Side-chain edits to a minibinder against a bacterial endonuclease domain-containing protein

The target is a bacterial endonuclease domain-containing protein, possibly a single domain of it.

Target sequence: MFTHTERILWHELCGRRLAGLKFRRQYPVGPYIVDFFCAEKKLVIEIDGDSHVDDLEREAIRTEWLENQGFRVMRFTNREVNKLMTSVLDVIKE

Starting binder sequence: MSPEEREFAEGVARVAARRDRTGEPEALARAALENLRENEDDEDEIRRHGRNAARVILEQARRRQ

Each reported effect rests on a computed assessment of a predicted structure, and nothing is measured.

The first variant changes phenylalanine 8 to threonine, in helix 1 of the binder, and is predicted to be a heavy loss for binding. Phe8 rests against Tyr27 and Pro28 on a strand of the target, whereas with threonine no reliable complex emerges. A short, partly polar side chain probably cannot replace the broad face that phenylalanine offers these two rings. The starting design remains the incumbent, the best design so far.

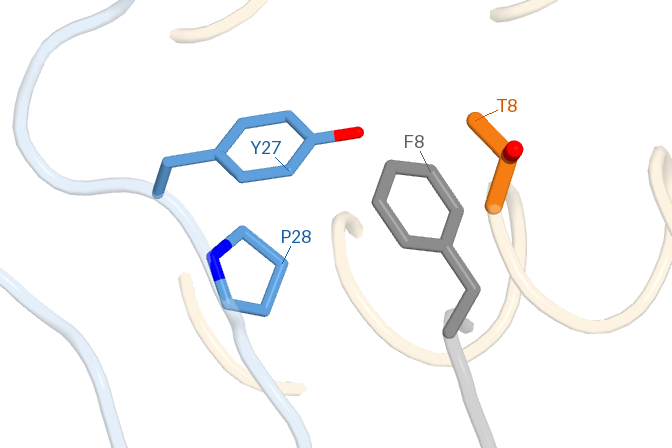
Phenylalanine 8 to threonine beside target Tyr27 and Pro28, with the old side chain in gray, the new in orange and the target's residues in blue. Each close-up shows one of several predicted models, with close polar atoms joined by dashes; a bond that most other predictions lack is treated as absent in the text.

After arginine 14 to glutamine in helix 1 and glutamate 40 to phenylalanine in the loop following helix 2, predicted affinity improves. Arg14 hydrogen bonds to the target backbone at Gly30 and Pro31, while Gln14 lies against target Ile33 instead. Position 40 trades a salt bridge with target Arg24 for packing against target Tyr27. Binder Glu7 and Asn39 also gain contact with target Gly30 and Tyr27, respectively. Added nonpolar contact may outweigh the lost polar bonds, though neither edit can be credited alone. Both are carried forward in the new incumbent.

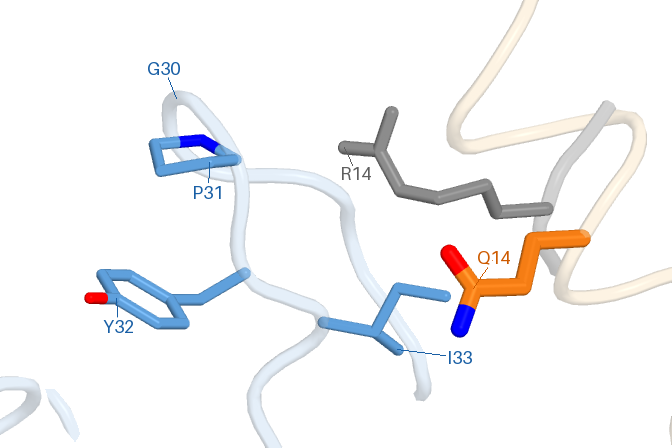
Arginine 14 to glutamine, with target Gly30, Pro31, Tyr32 and Ile33.

The phenylalanine 8 to tyrosine variant is computed to be severely detrimental. The contact with target Tyr27 and Pro28 gives way to an uncertain placement of the binder. Tyrosine adds only a hydroxyl, so aromatic character is evidently insufficient, and the site may lack room or a partner for a polar tip. Phe8 stays.

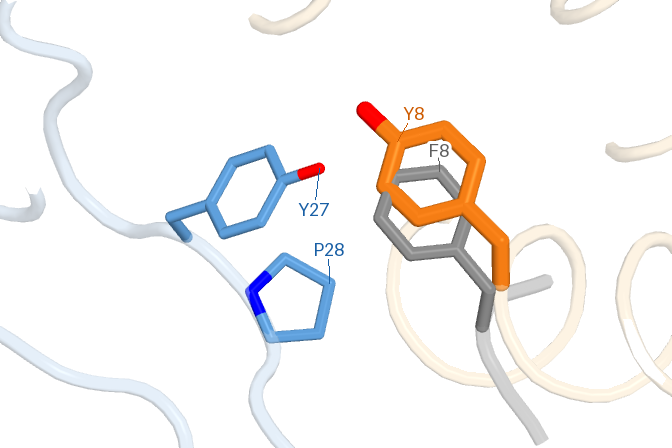
Phenylalanine 8 to tyrosine, with target Tyr27 and Pro28.

The variant combining valine 12 to threonine in helix 1 with asparagine 39 to glutamine in helix 2 is expected to bind far more weakly. Val12 only grazes target Pro28. Asn39 makes backbone-mediated hydrogen bonds with target Arg24 and Arg25 and lies against Arg24 and Tyr27. No dependable bound arrangement is found for the variant. An extra methylene could push the amide out of register with the target strand, but the new hydroxyl at position 12 may also contribute. Neither edit is kept.

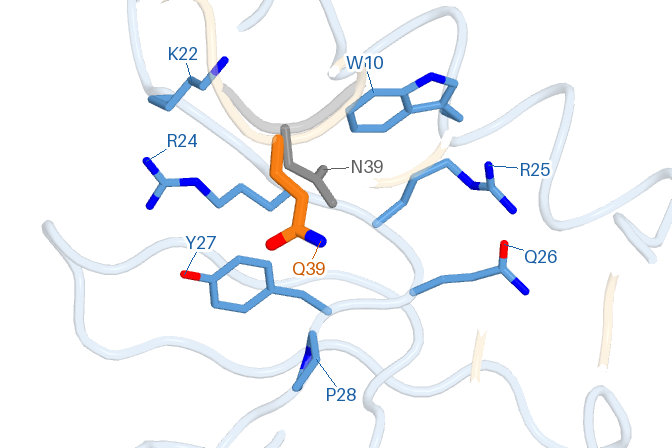
Asparagine 39 to glutamine, overlaid on the earlier design's pose, with target residues including Arg24, Arg25 and Tyr27.

Glutamine 14 to isoleucine is predicted to be neutral for binding. Both side chains sit against target Ile33, suggesting that this contact needs some aliphatic surface but gains little from a fully hydrophobic residue. Nearby, the hydrogen bond to target Gln26 passes from binder Arg19 to Arg18, and Arg19 meets target Phe2. The incumbent keeps Gln14.

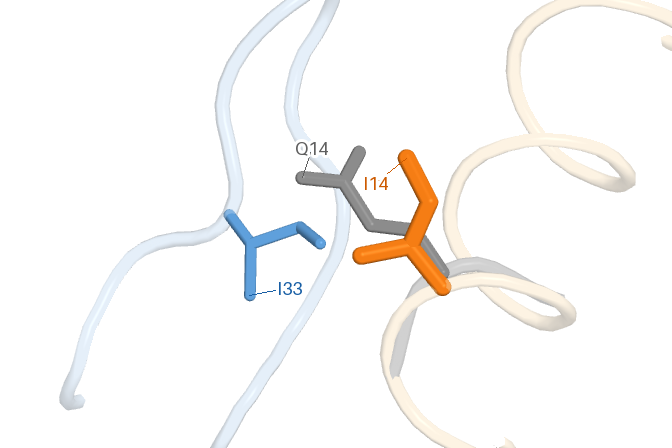
Glutamine 14 to isoleucine, with target Ile33.

Modelled affinity after arginine 19 to tyrosine, in helix 1, is essentially unchanged. Arg19 hydrogen bonds to target Gln26 but lies near the like charge of target Arg25. Tyr19 removes that repulsion, bonds to Arg25 and leans on target Met1 and Gln26. Binder Arg18 takes up the bond to Gln26, and binder Glu38 gains packing and a hydrogen bond with target Trp10. These apparently favorable contacts do not explain the flat result, and the edit is not adopted.

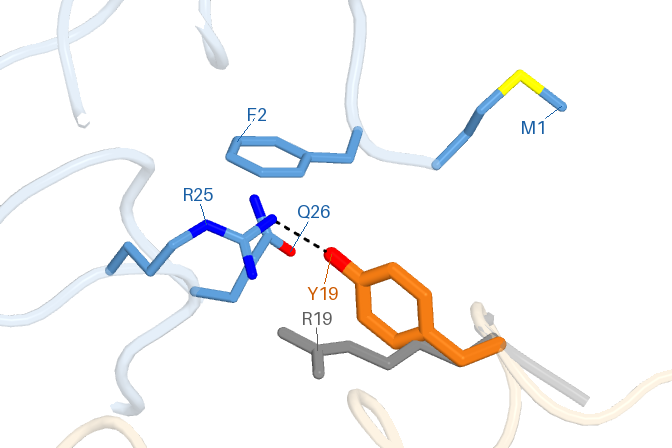
Arginine 19 to tyrosine, with target Met1, Phe2, Arg25 and Gln26.

Arginine 19 to threonine, together with arginine 55 to glutamate in helix 3, is computed to be beneficial. Thr19 makes no lasting contact with the target, and neither residue at position 55 does. Binder Arg18 again bonds to target Gln26 and Glu38 engages target Trp10, while binder Asn35 loses its bond to the Gln26 backbone and Asn39 leaves target Tyr27. The same gains accompany Tyr19 without benefit, so they are an incomplete explanation. A less positive binder may better suit a target surface bearing Lys22, Arg24 and Arg25. Both edits enter the incumbent, their separate effects unresolved.

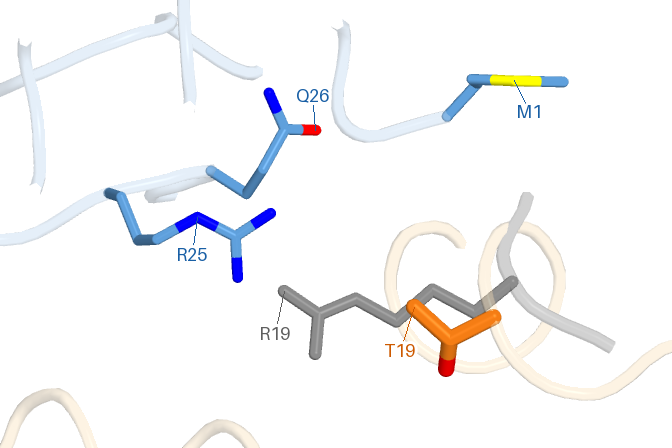
Arginine 19 to threonine, with target Met1, Arg25 and Gln26.

With arginine 18 to tryptophan in helix 1 and phenylalanine 40 to asparagine, the binder is expected to hold the target far more weakly. Arg18 both hydrogen bonds to target Gln26 and lies along target Ile33, and Phe40 covers target Tyr27. The variant has no convincing docked position. A rigid indole may not reproduce the reach of arginine, and asparagine offers little nonpolar surface, so either edit could be responsible. Both are discarded.

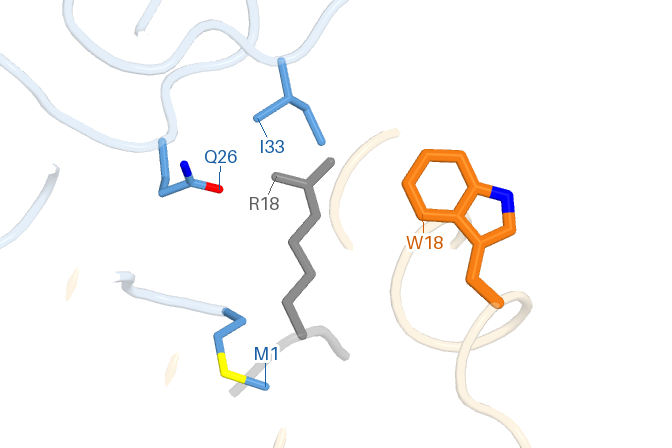
Arginine 18 to tryptophan, overlaid on the earlier design's pose, with target Met1, Gln26 and Ile33.

Glutamine 14 to arginine with phenylalanine 40 to glutamate is predicted to be a major loss for binding. In place of the contacts of Gln14 with target Ile33 and Phe40 with target Tyr27, there is no well-defined complex. These edits restore two starting residues, which do support a complex in the original sequence. With Arg19 now gone, the interface may depend more heavily on the newer packing. The incumbent stands.

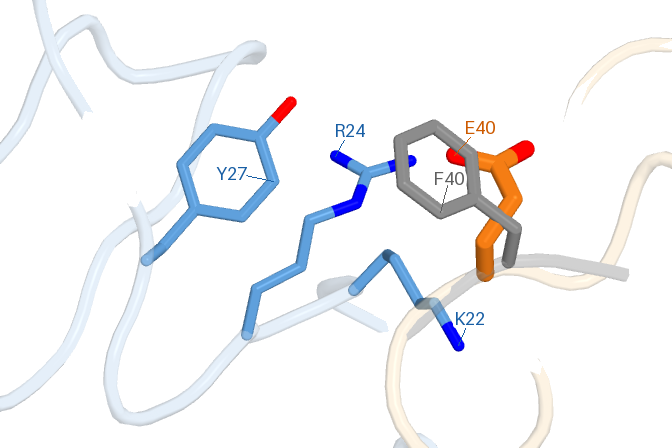
Phenylalanine 40 to glutamate, overlaid on the earlier design's pose, with target Lys22, Arg24 and Tyr27.

Predicted affinity falls steeply after phenylalanine 8 to arginine and phenylalanine 40 to leucine. Both binder rings contact target Tyr27, with Phe8 also reaching Pro28, and without them the binder cannot be placed reliably. Arginine brings charge to a nonpolar contact, while leucine keeps hydrophobicity but lacks a flat face. Given the earlier results at position 8, the arginine could suffice, so little can be concluded about leucine. Neither is retained.

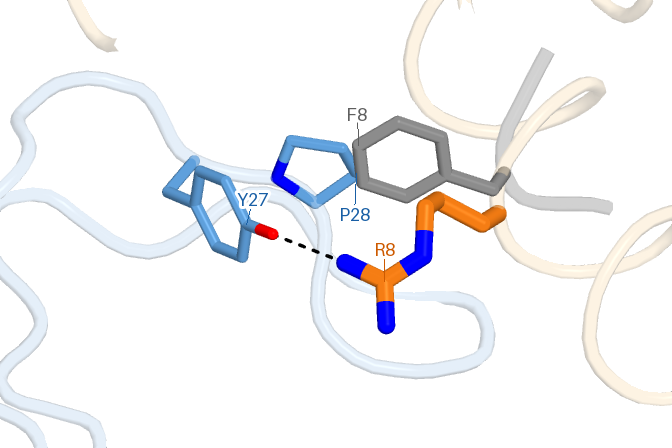
Phenylalanine 8 to arginine, with target Tyr27 and Pro28.

The variant pairing glutamate 7 to aspartate with phenylalanine 8 to methionine, both in helix 1, is computed to be strongly detrimental. In the incumbent, Glu7 lies against the target loop at Gly30 and Pro31, beside the contact of Phe8 with Tyr27 and Pro28. The variant yields no trustworthy complex. Aspartate shortens one side chain and methionine replaces a rigid ring with a flexible chain, so both contacts could suffer. The pair is set aside.

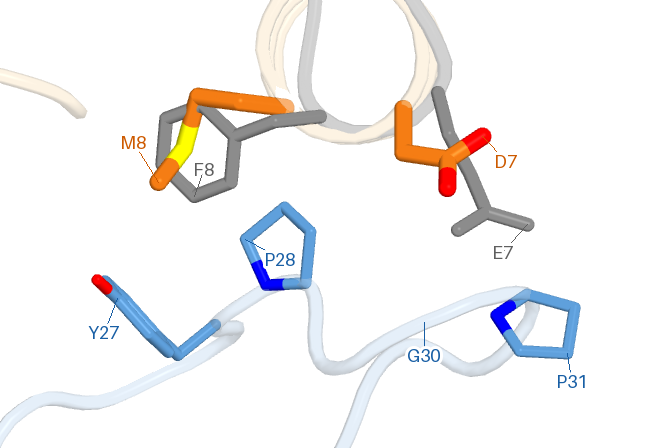
Glutamate 7 to aspartate and phenylalanine 8 to methionine, overlaid on the earlier design's pose, with target Tyr27, Pro28, Gly30 and Pro31.

The arginine 47 to glutamate variant, altered in helix 3, is expected to bind more strongly. Neither residue makes a persistent contact with the target, so contacts do not account for the gain. The charge reversal might favor approach to the basic target patch or stabilize the binder's own helices. Glu47 is carried forward in the new incumbent.

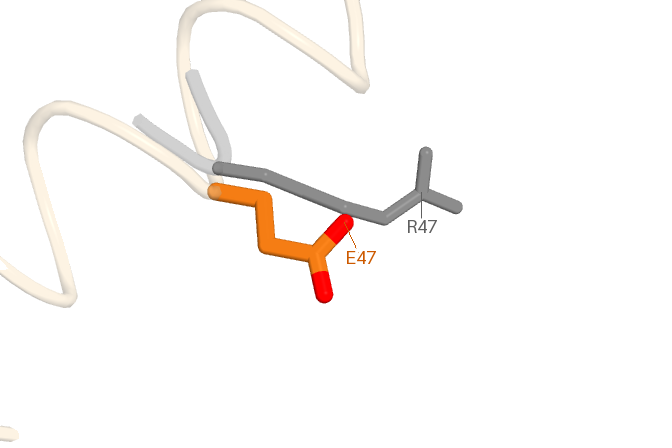
Arginine 47 to glutamate, with no target residue near enough to be drawn.

Glutamate 7 to aspartate with arginine 18 to lysine is predicted to be a loss for binding. Asp7 only brushes target Gly30, against which Glu7 packs. Lys18 preserves the hydrogen bond to target Gln26 but gives up the contact with target Ile33. Each edit conserves charge while shedding packing, which suggests that side-chain reach and shape matter here. The incumbent is unchanged.

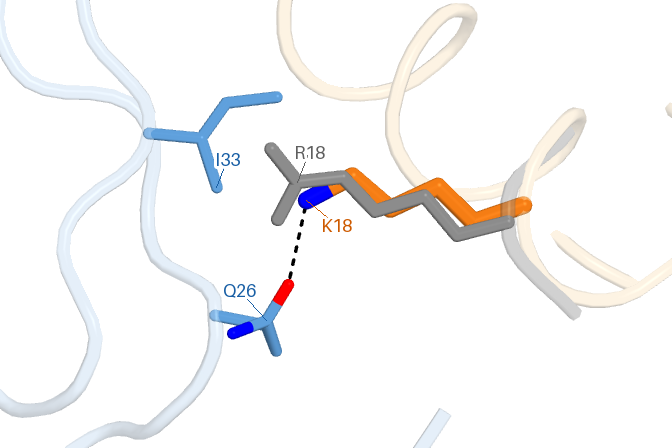
Arginine 18 to lysine, with target Gln26 and Ile33.

After phenylalanine 8 to proline and glycine 11 to alanine, both in helix 1, modelled affinity is greatly reduced. The incumbent holds Phe8 on target Tyr27 and Pro28, with Gly11 just skimming target Pro28 and Ile33, but the variant finds no credible binding position. Proline removes the aromatic ring and probably distorts the helix. The alanine methyl might also crowd the target, though its effect is not isolated. Both edits are dropped.

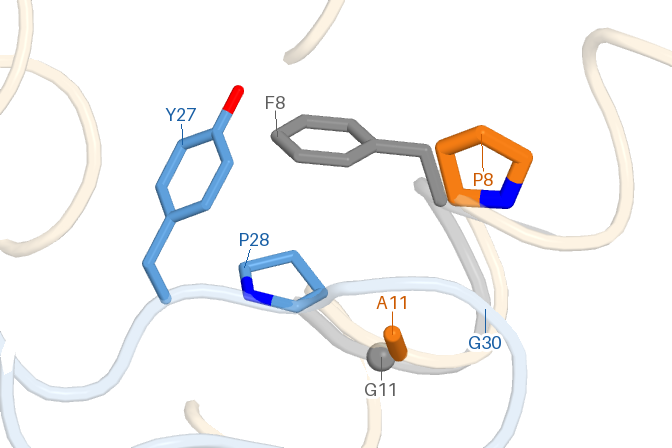
Phenylalanine 8 to proline and glycine 11 to alanine, with target Tyr27, Pro28 and Gly30.

Glutamate 7 to aspartate, made alone, is computed to be highly detrimental. Glu7 packs against target Gly30, whereas Asp7 has no sustained target contact. With charge conserved, the likely causes are shorter reach and the lower helix propensity of aspartate. The loss exceeds that seen when Lys18 accompanies this edit, a difference the contacts leave unexplained. Glu7 stays.

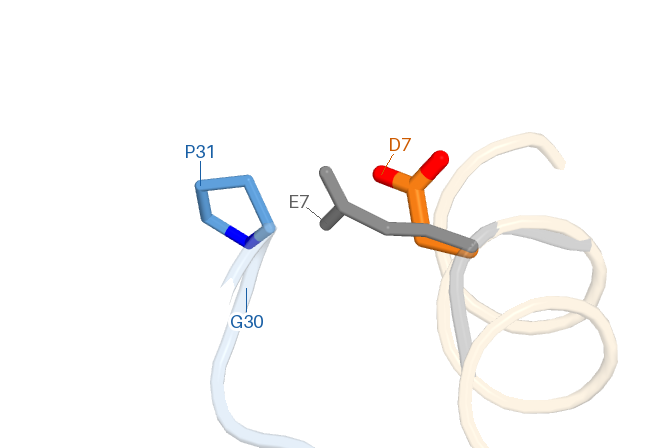
Glutamate 7 to aspartate, with target Gly30 and Pro31.

The phenylalanine 8 to isoleucine variant is expected to bind much more weakly. Once again, removing the ring from target Tyr27 and Pro28 leaves the complex poorly defined. Isoleucine is hydrophobic but branched and shorter, so, taken with threonine and tyrosine, it suggests a site that needs a flat and wholly nonpolar side chain. Phe8 is retained.

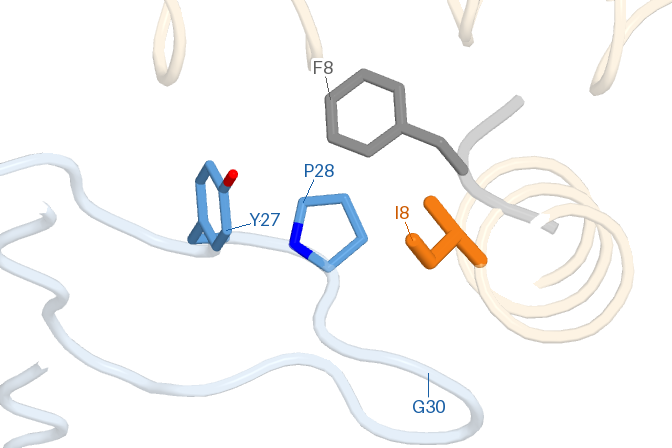
Phenylalanine 8 to isoleucine, with target Tyr27, Pro28 and Gly30.

Asparagine 39 to tryptophan is predicted to be a large loss for binding. Asn39 ties the binder to target Lys22, Arg24 and Arg25 through hydrogen bonds involving backbone atoms. Trp39 instead bonds to the backbone of target Gln26 and lies against Tyr27, Pro28 and Ile33, and the whole binder shifts. Binder Glu7 moves from target Gly30 to Tyr32 and a salt bridge with Arg58, Phe8 leaves target Tyr27 and gains Pro31, and Gln14 loses target Ile33. The indole apparently cannot fit the original site, and the new contacts do not compensate. The edit is not kept.

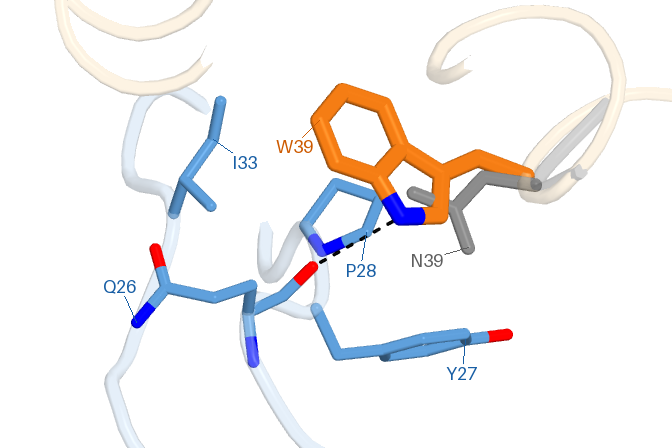
Asparagine 39 to tryptophan, with the old binder overlaid on the new pose, beside target Gln26, Tyr27, Pro28 and Ile33.

Predicted affinity after asparagine 39 to tyrosine and phenylalanine 40 to isoleucine is sharply reduced. The edits alter both the hydrogen-bonding residue beside target Lys22, Arg24 and Arg25 and the ring on target Tyr27, and no reliable complex results. The outcome fits a preference for a small amide at position 39, although isoleucine may share responsibility. The incumbent stands.

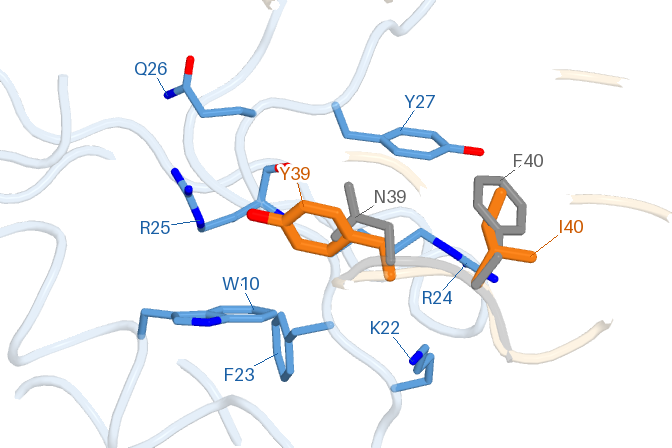
Asparagine 39 to tyrosine and phenylalanine 40 to isoleucine, overlaid on the earlier design's pose, with target residues including Lys22, Arg24, Arg25 and Tyr27.

The best design overall carries arginine 14 to glutamine, arginine 19 to threonine, glutamate 40 to phenylalanine, arginine 47 to glutamate and arginine 55 to glutamate. It is predicted to bind far better than the starting design, with a confidently modelled interface.

Final binder sequence: MSPEEREFAEGVAQVAARTDRTGEPEALARAALENLRENFDDEDEIERHGRNAAEVILEQARRRQ

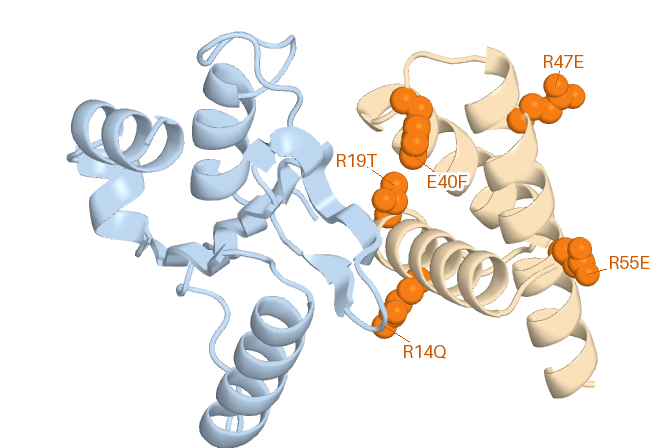
The final complex, with the target in pale blue, the binder in pale orange and the side chains that differ from the start as orange spheres.

For this target, the predictions favor a binder that covers Tyr27, Pro28 and Ile33 with nonpolar surface and meets the basic stretch from Lys22 to Arg25 with hydrogen bonds and acidic residues. On the binder, they favor phenylalanine at position 8 on target Tyr27 and Pro28, the length of glutamate at 7 against target Gly30, and compact asparagine at 39 along the target backbone. Phe40 on target Tyr27 and Arg18 spanning target Gln26 and Ile33 also appear favored, though each is tested only in paired edits. Position 14 accepts glutamine or isoleucine against target Ile33. Val15 on target Gln26 and Ile33, Glu38 at target Trp10 and Arg25, and Asp41 at target Lys22 complete the interface but are untested.

Position 19 needs no direct contact, and reducing the binder's positive charge, including on helix 3 away from the interface, tends to accompany predicted gains. The predictions disfavor replacing Phe8, shortening Glu7 and enlarging Asn39, even by substitutions that look conservative.